# Fitting a minibinder to a BolA family protein

The target is a bacterial BolA family transcriptional regulator.

Target sequence: MSPLEIQERIEASIVGAQAQVRDYTGTGDHFEVSVVATAFEGKTPVERHQMVYEALGADVDGRTIHALSLSTKTPEQAGQSH

Its binding site combines a helix face, a neighbouring strand and nearby loops. A 64-residue minibinder meets this surface with its second and third helices.

Starting binder sequence: SRKRKIIDETKSFLENNAPEFVEDFDNLADMVLEDLGGGLPDDEAEVAELEAQLSQFATWAAAQ

In silico complex, binder last:
Amino acid sequence: MSPLEIQERIEASIVGAQAQVRDYTGTGDHFEVSVVATAFEGKTPVERHQMVYEALGADVDGRTIHALSLSTKTPEQAGQSH
Amino acid sequence: SRKRKIIDETKSFLENNAPEFVEDFDNLADMVLEDLGGGLPDDEAEVAELEAQLSQFATWAAAQ
């Protein structure tokens, strides 16, 4: 998968989300993903990560997306709530 | 530490039952620890909450 495909899925599935995705190994299967979304307000860290994994669905299978490193924040946590 | 032991045990469970989530787990565990406020290493309430959240995640992950 490409970073753009991952970003598009997350932003389509989680309303108001802004995702930044990097293929940090250049191999097309290791991704660093940062998501800021108002939908994360009032969620535990576990709940926020689960929302992102559910948005990506079956592609988080250890092969298509072999490794995923998530950061999930509300706009306030990201310093964007101004 | 008791919190470290819980994290290590949960990671081992994920390695055996849902390996696709293992690489992210350290990030997740760090975020949960920060959310708890970083009290005493052996604070019983914090230890229990850490175990509950990580156990919930591990159970969910194994069902995917």

The target helix presents Pro45, Val46, Arg48, His49, Gln50 and Tyr53, while the strand supplies Ala67 through Thr72. All structures and binding effects here are computed, and none has been tested by experiment.

Each variant is made from, and compared with, the current lead, meaning the best design so far. Mutated residues always belong to the binder, and the residues they touch belong to the target.

## The second helix and its neighbours

Q: Binder Phe21 rests against target Tyr53. Phenylalanine 21 to tyrosine: keep or toss, binding-wise?

A: Either. Predicted binding is essentially unaffected, so the starting design remains the lead. Tyrosine keeps the Tyr53 contact and reaches Val60, apparently to little benefit.

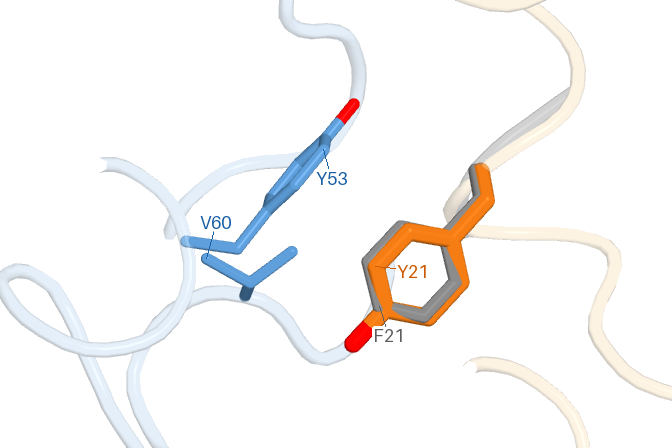
Phenylalanine 21 to tyrosine near target Tyr53 and Val60, with the old side chain gray, the new one orange and target residues blue. Throughout, dashed lines are the polar contacts of just the one model drawn; the discussion ignores those that don't recur across predictions.

Q: Binder Glu23 hydrogen-bonds to target Tyr24 and touches Ala67. How does glutamate 23 to isoleucine alter the way the binder recognises the target?

A: Predicted recognition is about the same. Isoleucine lies against His66 and Ala67, and this packing may offset the lost hydrogen bond.

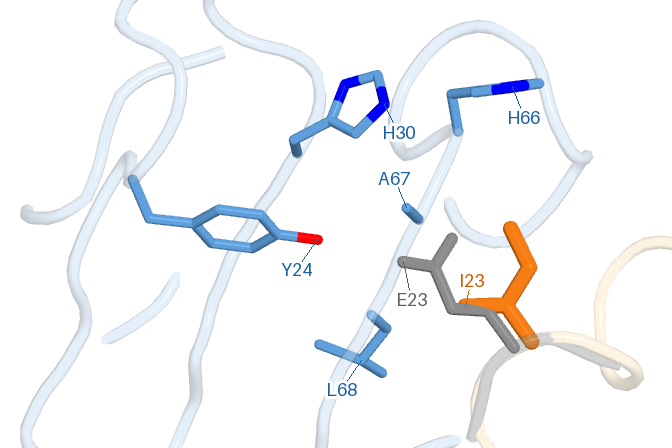
Glutamate 23 to isoleucine near target Tyr24, His66 and Ala67.

Q: Binder Leu28 nestles against target Pro45, Val46 and His49. Does leucine 28 to alanine favour binding or disfavour it?

A: Disfavours it, in the model. Alanine reaches only His49, and contacts elsewhere lapse, including binder Phe57 with target Tyr53. A methyl group is probably too small to fill this space.

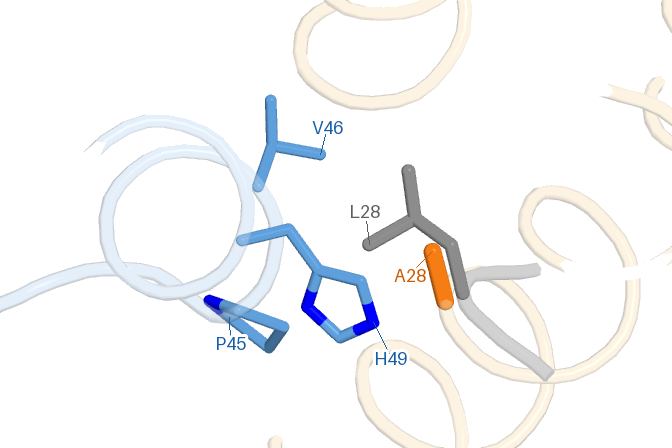
Leucine 28 to alanine near target Pro45, Val46 and His49.

Q: Binder Val32 touches target Pro45, and binder Gln56 hydrogen-bonds to Gln50. True or false: valine 32 to methionine with glutamine 56 to asparagine changes binding very little.

A: True, as modelled. Methionine adds contact with Val46, and asparagine preserves the Gln50 bond. Small gains and losses elsewhere may cancel out.

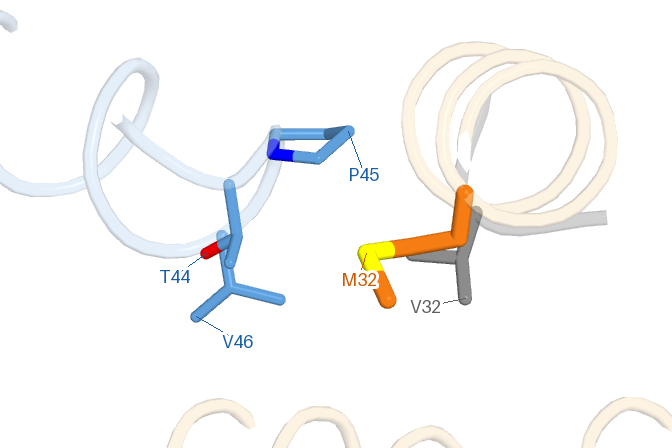
Valine 32 to methionine near target Thr44, Pro45 and Val46.

Q: Binder Leu28 meets target Pro45, Val46 and His49, while binder Gln56 bonds to Gln50. Leucine 28 to tyrosine with glutamine 56 to asparagine: keep or toss?

A: Toss; predicted binding is far worse, and the binder cannot be placed reliably. Since Asn56 is tolerated in the previous variant, the bulky tyrosine is the likelier cause.

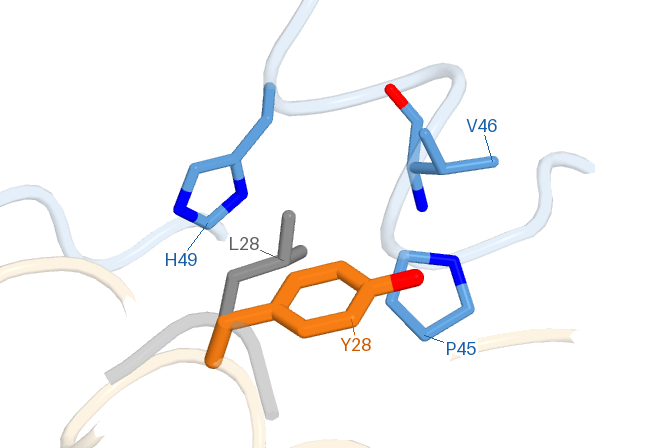
Leucine 28 to tyrosine near target Pro45, Val46 and His49.

## Around target Tyr53 and His49

Q: Binder Phe21 and Phe57 both touch target Tyr53, and Phe57 also meets Val46. How does phenylalanine 21 to tyrosine with phenylalanine 57 to tyrosine alter recognition?

A: Modelled recognition hardly changes. Tyr21 adds contact with Val60 and Tyr57 with Gln50, while binder Asp24 stops packing against Tyr53. Both rings keep their old partners, which may explain the tolerance.

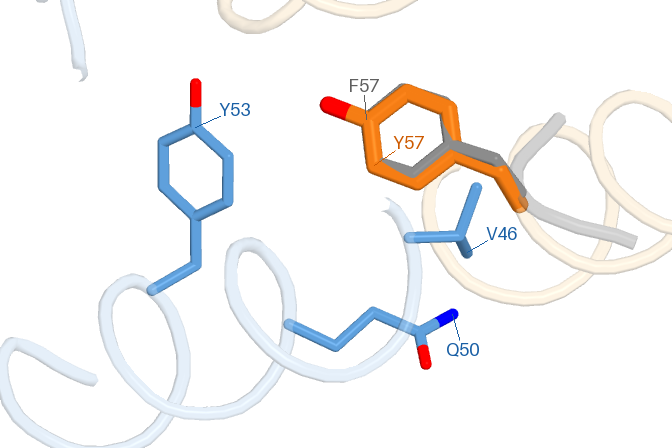
Phenylalanine 57 to tyrosine near target Val46, Gln50 and Tyr53.

Q: Binder Met31 lies across target Pro45 and His49. Does methionine 31 to leucine favour binding or disfavour it?

A: Neither, the prediction suggests. Leucine keeps Pro45 but loses His49, so methionine's contact with that histidine probably contributes little.

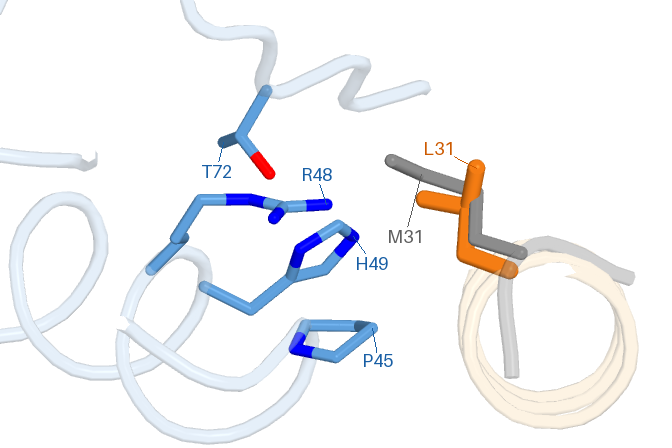
Methionine 31 to leucine near target Pro45, Arg48, His49 and Thr72.

Q: Binder Glu23 contacts target Tyr24 and Ala67, while binder Asp24 hydrogen-bonds to His49, Tyr53 and the Leu70 backbone. True or false: glutamate 23 to methionine with aspartate 24 to asparagine changes binding very little.

A: True, by prediction. The bonds to target Tyr24 and His49 disappear, but methionine still touches Ala67, and asparagine bonds to Tyr53 and the Leu70 backbone. A neutral amide seems an adequate substitute for the acid.

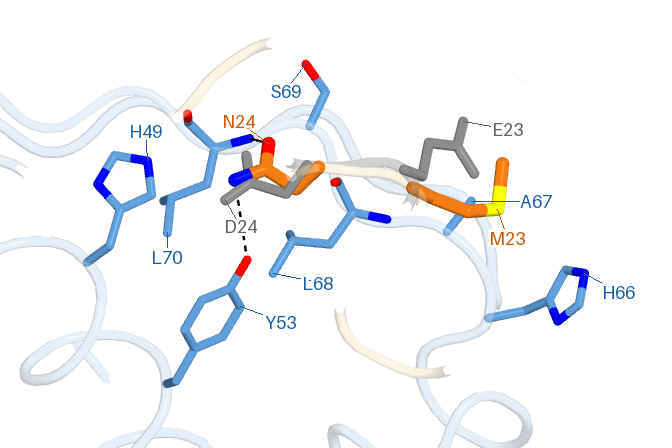
Glutamate 23 to methionine and aspartate 24 to asparagine near target His49, Tyr53, Ala67 and Leu70.

Q: Binder Phe21 leans its ring on target Tyr53. Phenylalanine 21 to methionine: keep or toss?

A: Either. Computed binding stays about level. Methionine also touches Tyr53, suggesting that this contact does not require an aromatic ring.

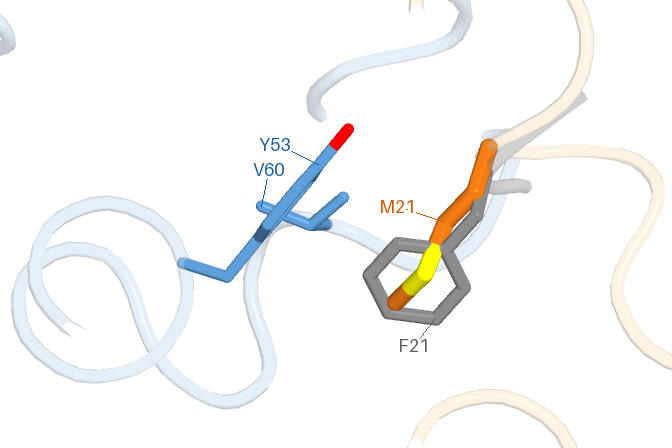
Phenylalanine 21 to methionine near target Tyr53 and Val60.

Q: Binder Asp24 bonds to target His49, Tyr53 and Leu70, and binder Gln56 to Gln50. How does aspartate 24 to phenylalanine with glutamine 56 to phenylalanine alter recognition?

A: Predicted recognition worsens, and no dependable arrangement of the complex emerges. Phenylalanine side chains cannot supply those hydrogen bonds, a plausible cause, though either mutation could be responsible.

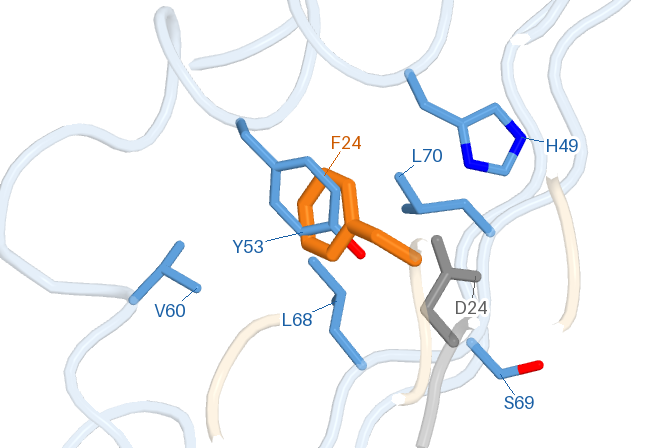
Aspartate 24 to phenylalanine, overlaid on the current lead's pose, near target His49, Tyr53 and Leu70.

## Along the second helix, facing the target's loop, strand and helix

Q: Binder Glu20 touches target loop residues Val60 and Asp61. Does glutamate 20 to glutamine favour binding or disfavour it?

A: Neither, it seems from the model. Glutamine keeps both contacts, and simply removing a negative charge near Asp61 appears to achieve little.

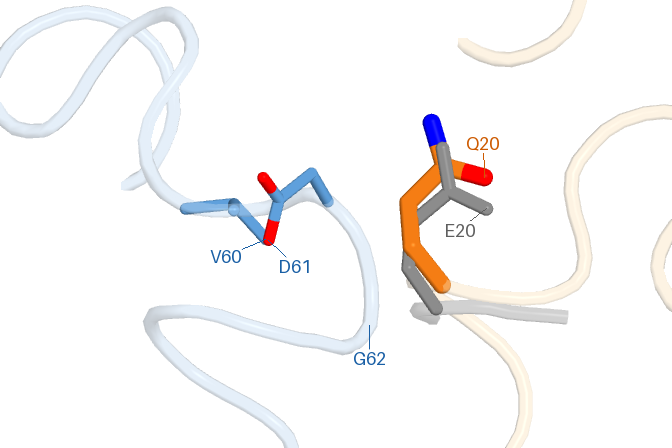
Glutamate 20 to glutamine near target Val60, Asp61 and Gly62.

Q: Binder Met31 rests on target Pro45 and His49. True or false: compared with the current lead, methionine 31 to glutamate changes binding very little.

A: False; predicted binding improves, and this variant becomes the current lead. Glutamate retains both contacts, forms a salt bridge with Arg48, and hydrogen-bonds to His49 and to Thr72's side chain and backbone. These polar links, unavailable to methionine or leucine, probably outweigh a lost bond between binder Trp60 and target Glu54.

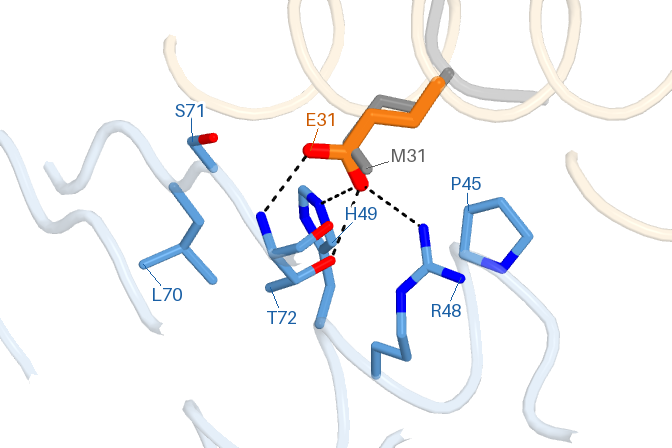
Methionine 31 to glutamate near target Pro45, Arg48, His49 and Thr72.

Q: Binder Asp24 bonds to target His49, Tyr53 and the strand backbone, while binder Asp35 touches Pro45. Aspartate 24 to asparagine with aspartate 35 to glutamate: keep or toss?

A: Keep; computed binding improves, and both mutations carry forward. Asn24 bonds to His49, Tyr53 and the Leu70 backbone. The longer Glu35 adds a salt bridge to Arg48 and a hydrogen bond to Gln77. That extra reach is a plausible explanation, although neither mutation is tested alone.

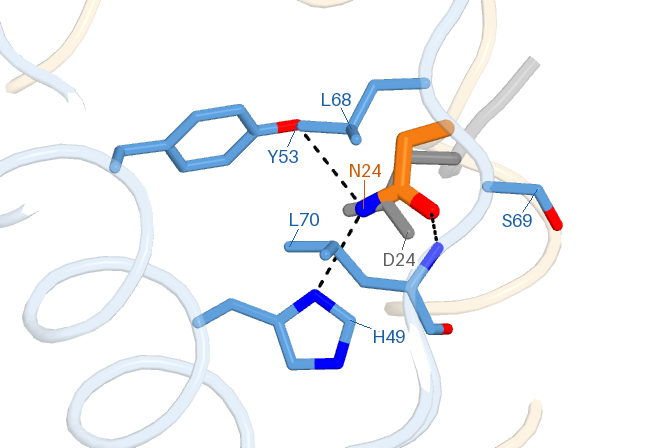
Aspartate 24 to asparagine near target His49, Tyr53 and Leu70.

Q: Binder Asn27 hydrogen-bonds to target Ser69. How does asparagine 27 to valine alter recognition?

A: Recognition is predicted to worsen. Valine only grazes Ser69 and Leu70, apparently offering too little packing to repay the missing hydrogen bond.

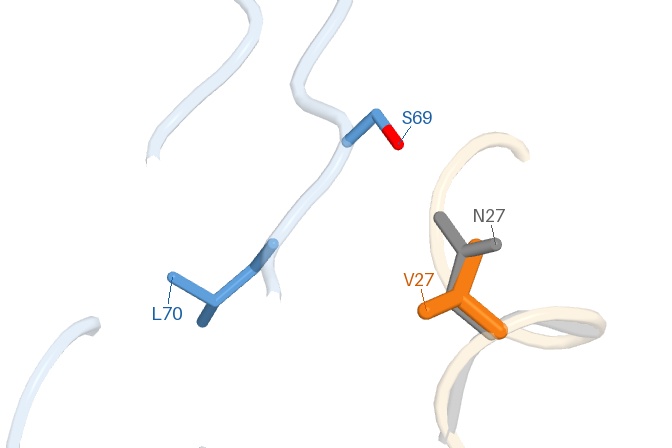
Asparagine 27 to valine near target Ser69 and Leu70.

Q: In the current lead, binder Glu20 touches only target Asp61. Does glutamate 20 to valine favour binding or disfavour it?

A: Favours it, by prediction, so Val20 joins the lead. It touches both Val60 and Asp61. Since glutamine makes little difference in the starting design, valine's compact, nonpolar shape may matter more than the loss of charge.

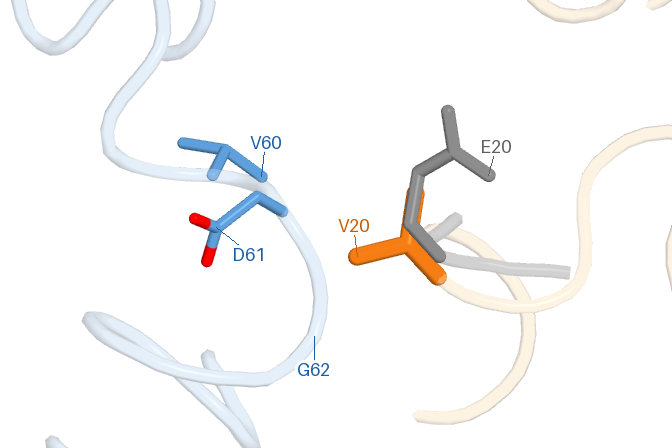
Glutamate 20 to valine near target Val60, Asp61 and Gly62.

## Around target Pro45 and Val46

Q: Binder Leu28 touches target Pro45, Val46 and His49, while binder Phe57 touches Val46, Gln50 and Tyr53. True or false: leucine 28 to phenylalanine with phenylalanine 57 to tyrosine changes binding very little.

A: False; modelled binding deteriorates. Phe28 keeps leucine's partners and Tyr57 gains a hydrogen bond to Tyr53, but target Gln50 loses its links to binder positions 56 and 57. With Tyr57 tolerated earlier, the ring at 28 may be disturbing the fit, though the contacts do not settle this.

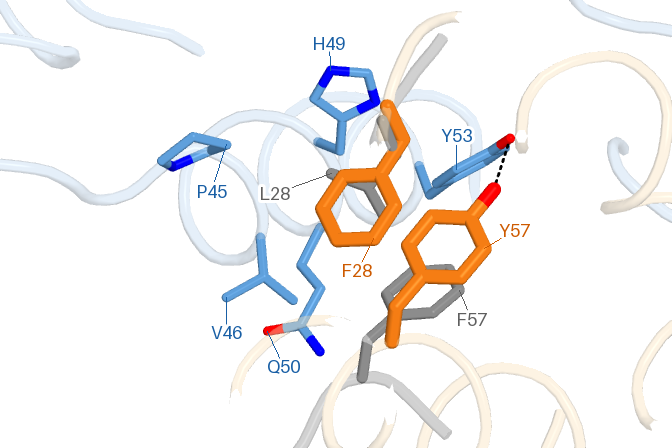
Leucine 28 to phenylalanine and phenylalanine 57 to tyrosine near target Val46, His49, Gln50 and Tyr53.

Q: Binder Glu23 now touches only target Ala67, and binder Leu28 still meets Pro45, Val46 and His49. Glutamate 23 to threonine with leucine 28 to methionine: keep or toss?

A: Keep; binding is expected to improve, and both enter the current lead. Threonine retains Ala67 and hydrogen-bonds to the Leu68 backbone, while methionine touches Val46 and His49. The new bond, methionine's flexibility or both could account for the gain.

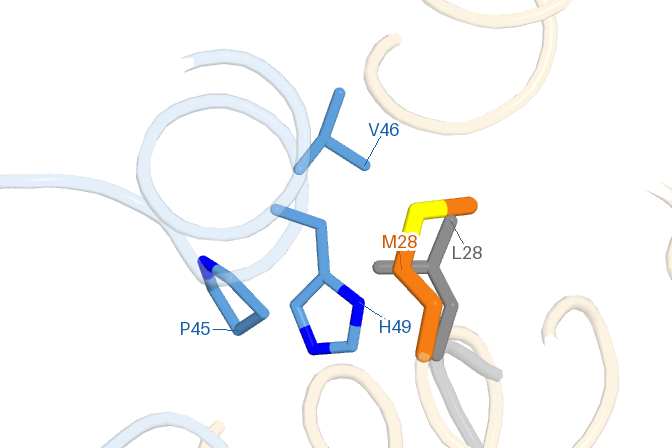
Leucine 28 to methionine near target Pro45, Val46 and His49.

Q: Binder Glu35 touches target Pro45, pairs with Arg48 and bonds to Gln77. How does glutamate 35 to lysine alter recognition?

A: Predicted recognition worsens sharply, so Glu35 stays. Lysine keeps Pro45 but loses both polar links, and binder Thr23 loses its strand contacts. Placing a positive charge beside Arg48 probably turns attraction into repulsion.

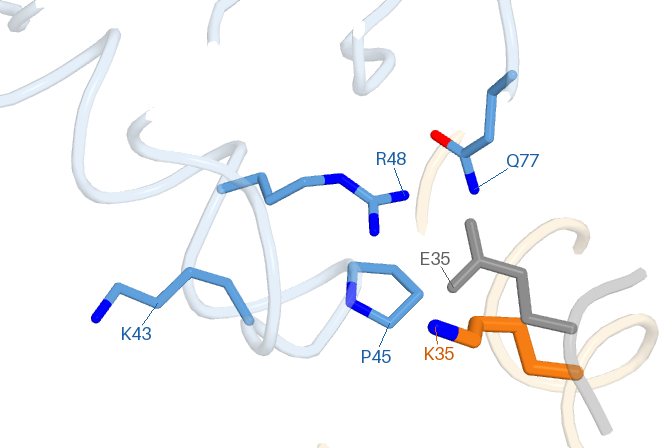
Glutamate 35 to lysine near target Lys43, Pro45, Arg48 and Gln77.

## The whole interface

The best design carries binder Val20, Thr23, Asn24, Met28, Glu31 and Glu35. It is predicted to bind far better than the starting design, with a confidently modelled interface.

Final binder sequence: SRKRKIIDETKSFLENNAPVFVTNFDNMADEVLEELGGGLPDDEAEVAELEAQLSQFATWAAAQ

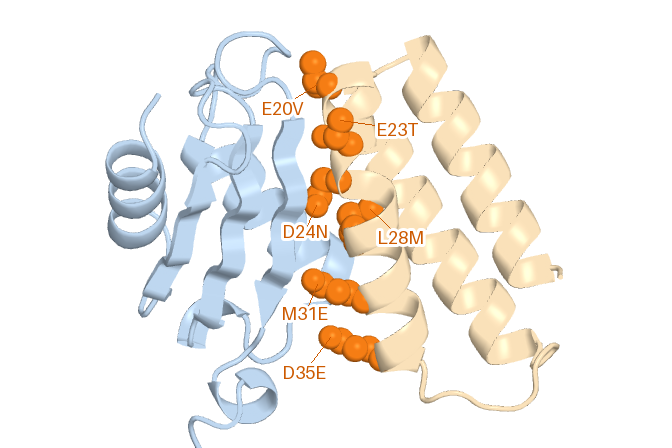
The final complex, with the target pale blue, the binder pale orange and side chains that differ from the start as orange spheres.

The predictions favour glutamates at binder positions 31 and 35, both within reach of target Arg48. Along the target strand they favour small hydrogen-bonding side chains: asparagine at binder position 27, asparagine or aspartate at 24, and possibly threonine at the more tolerant position 23.

Nonpolar packing complements these bonds. Binder position 28 suits leucine or methionine against target Val46 and His49, and position 20 suits valine beside the loop. Position 21 accepts phenylalanine, tyrosine or methionine against target Tyr53. On the binder's third helix, Phe57 and the unvaried Trp60 cover target Gln50 and Tyr53, while an amide at 56 bonds to Gln50.

The predictions argue against lysine at binder position 35, valine at 27 and alanine at 28. Aromatic rings at 28, and at 24 and 56 together, also look unfavourable, although that evidence comes only from paired mutations.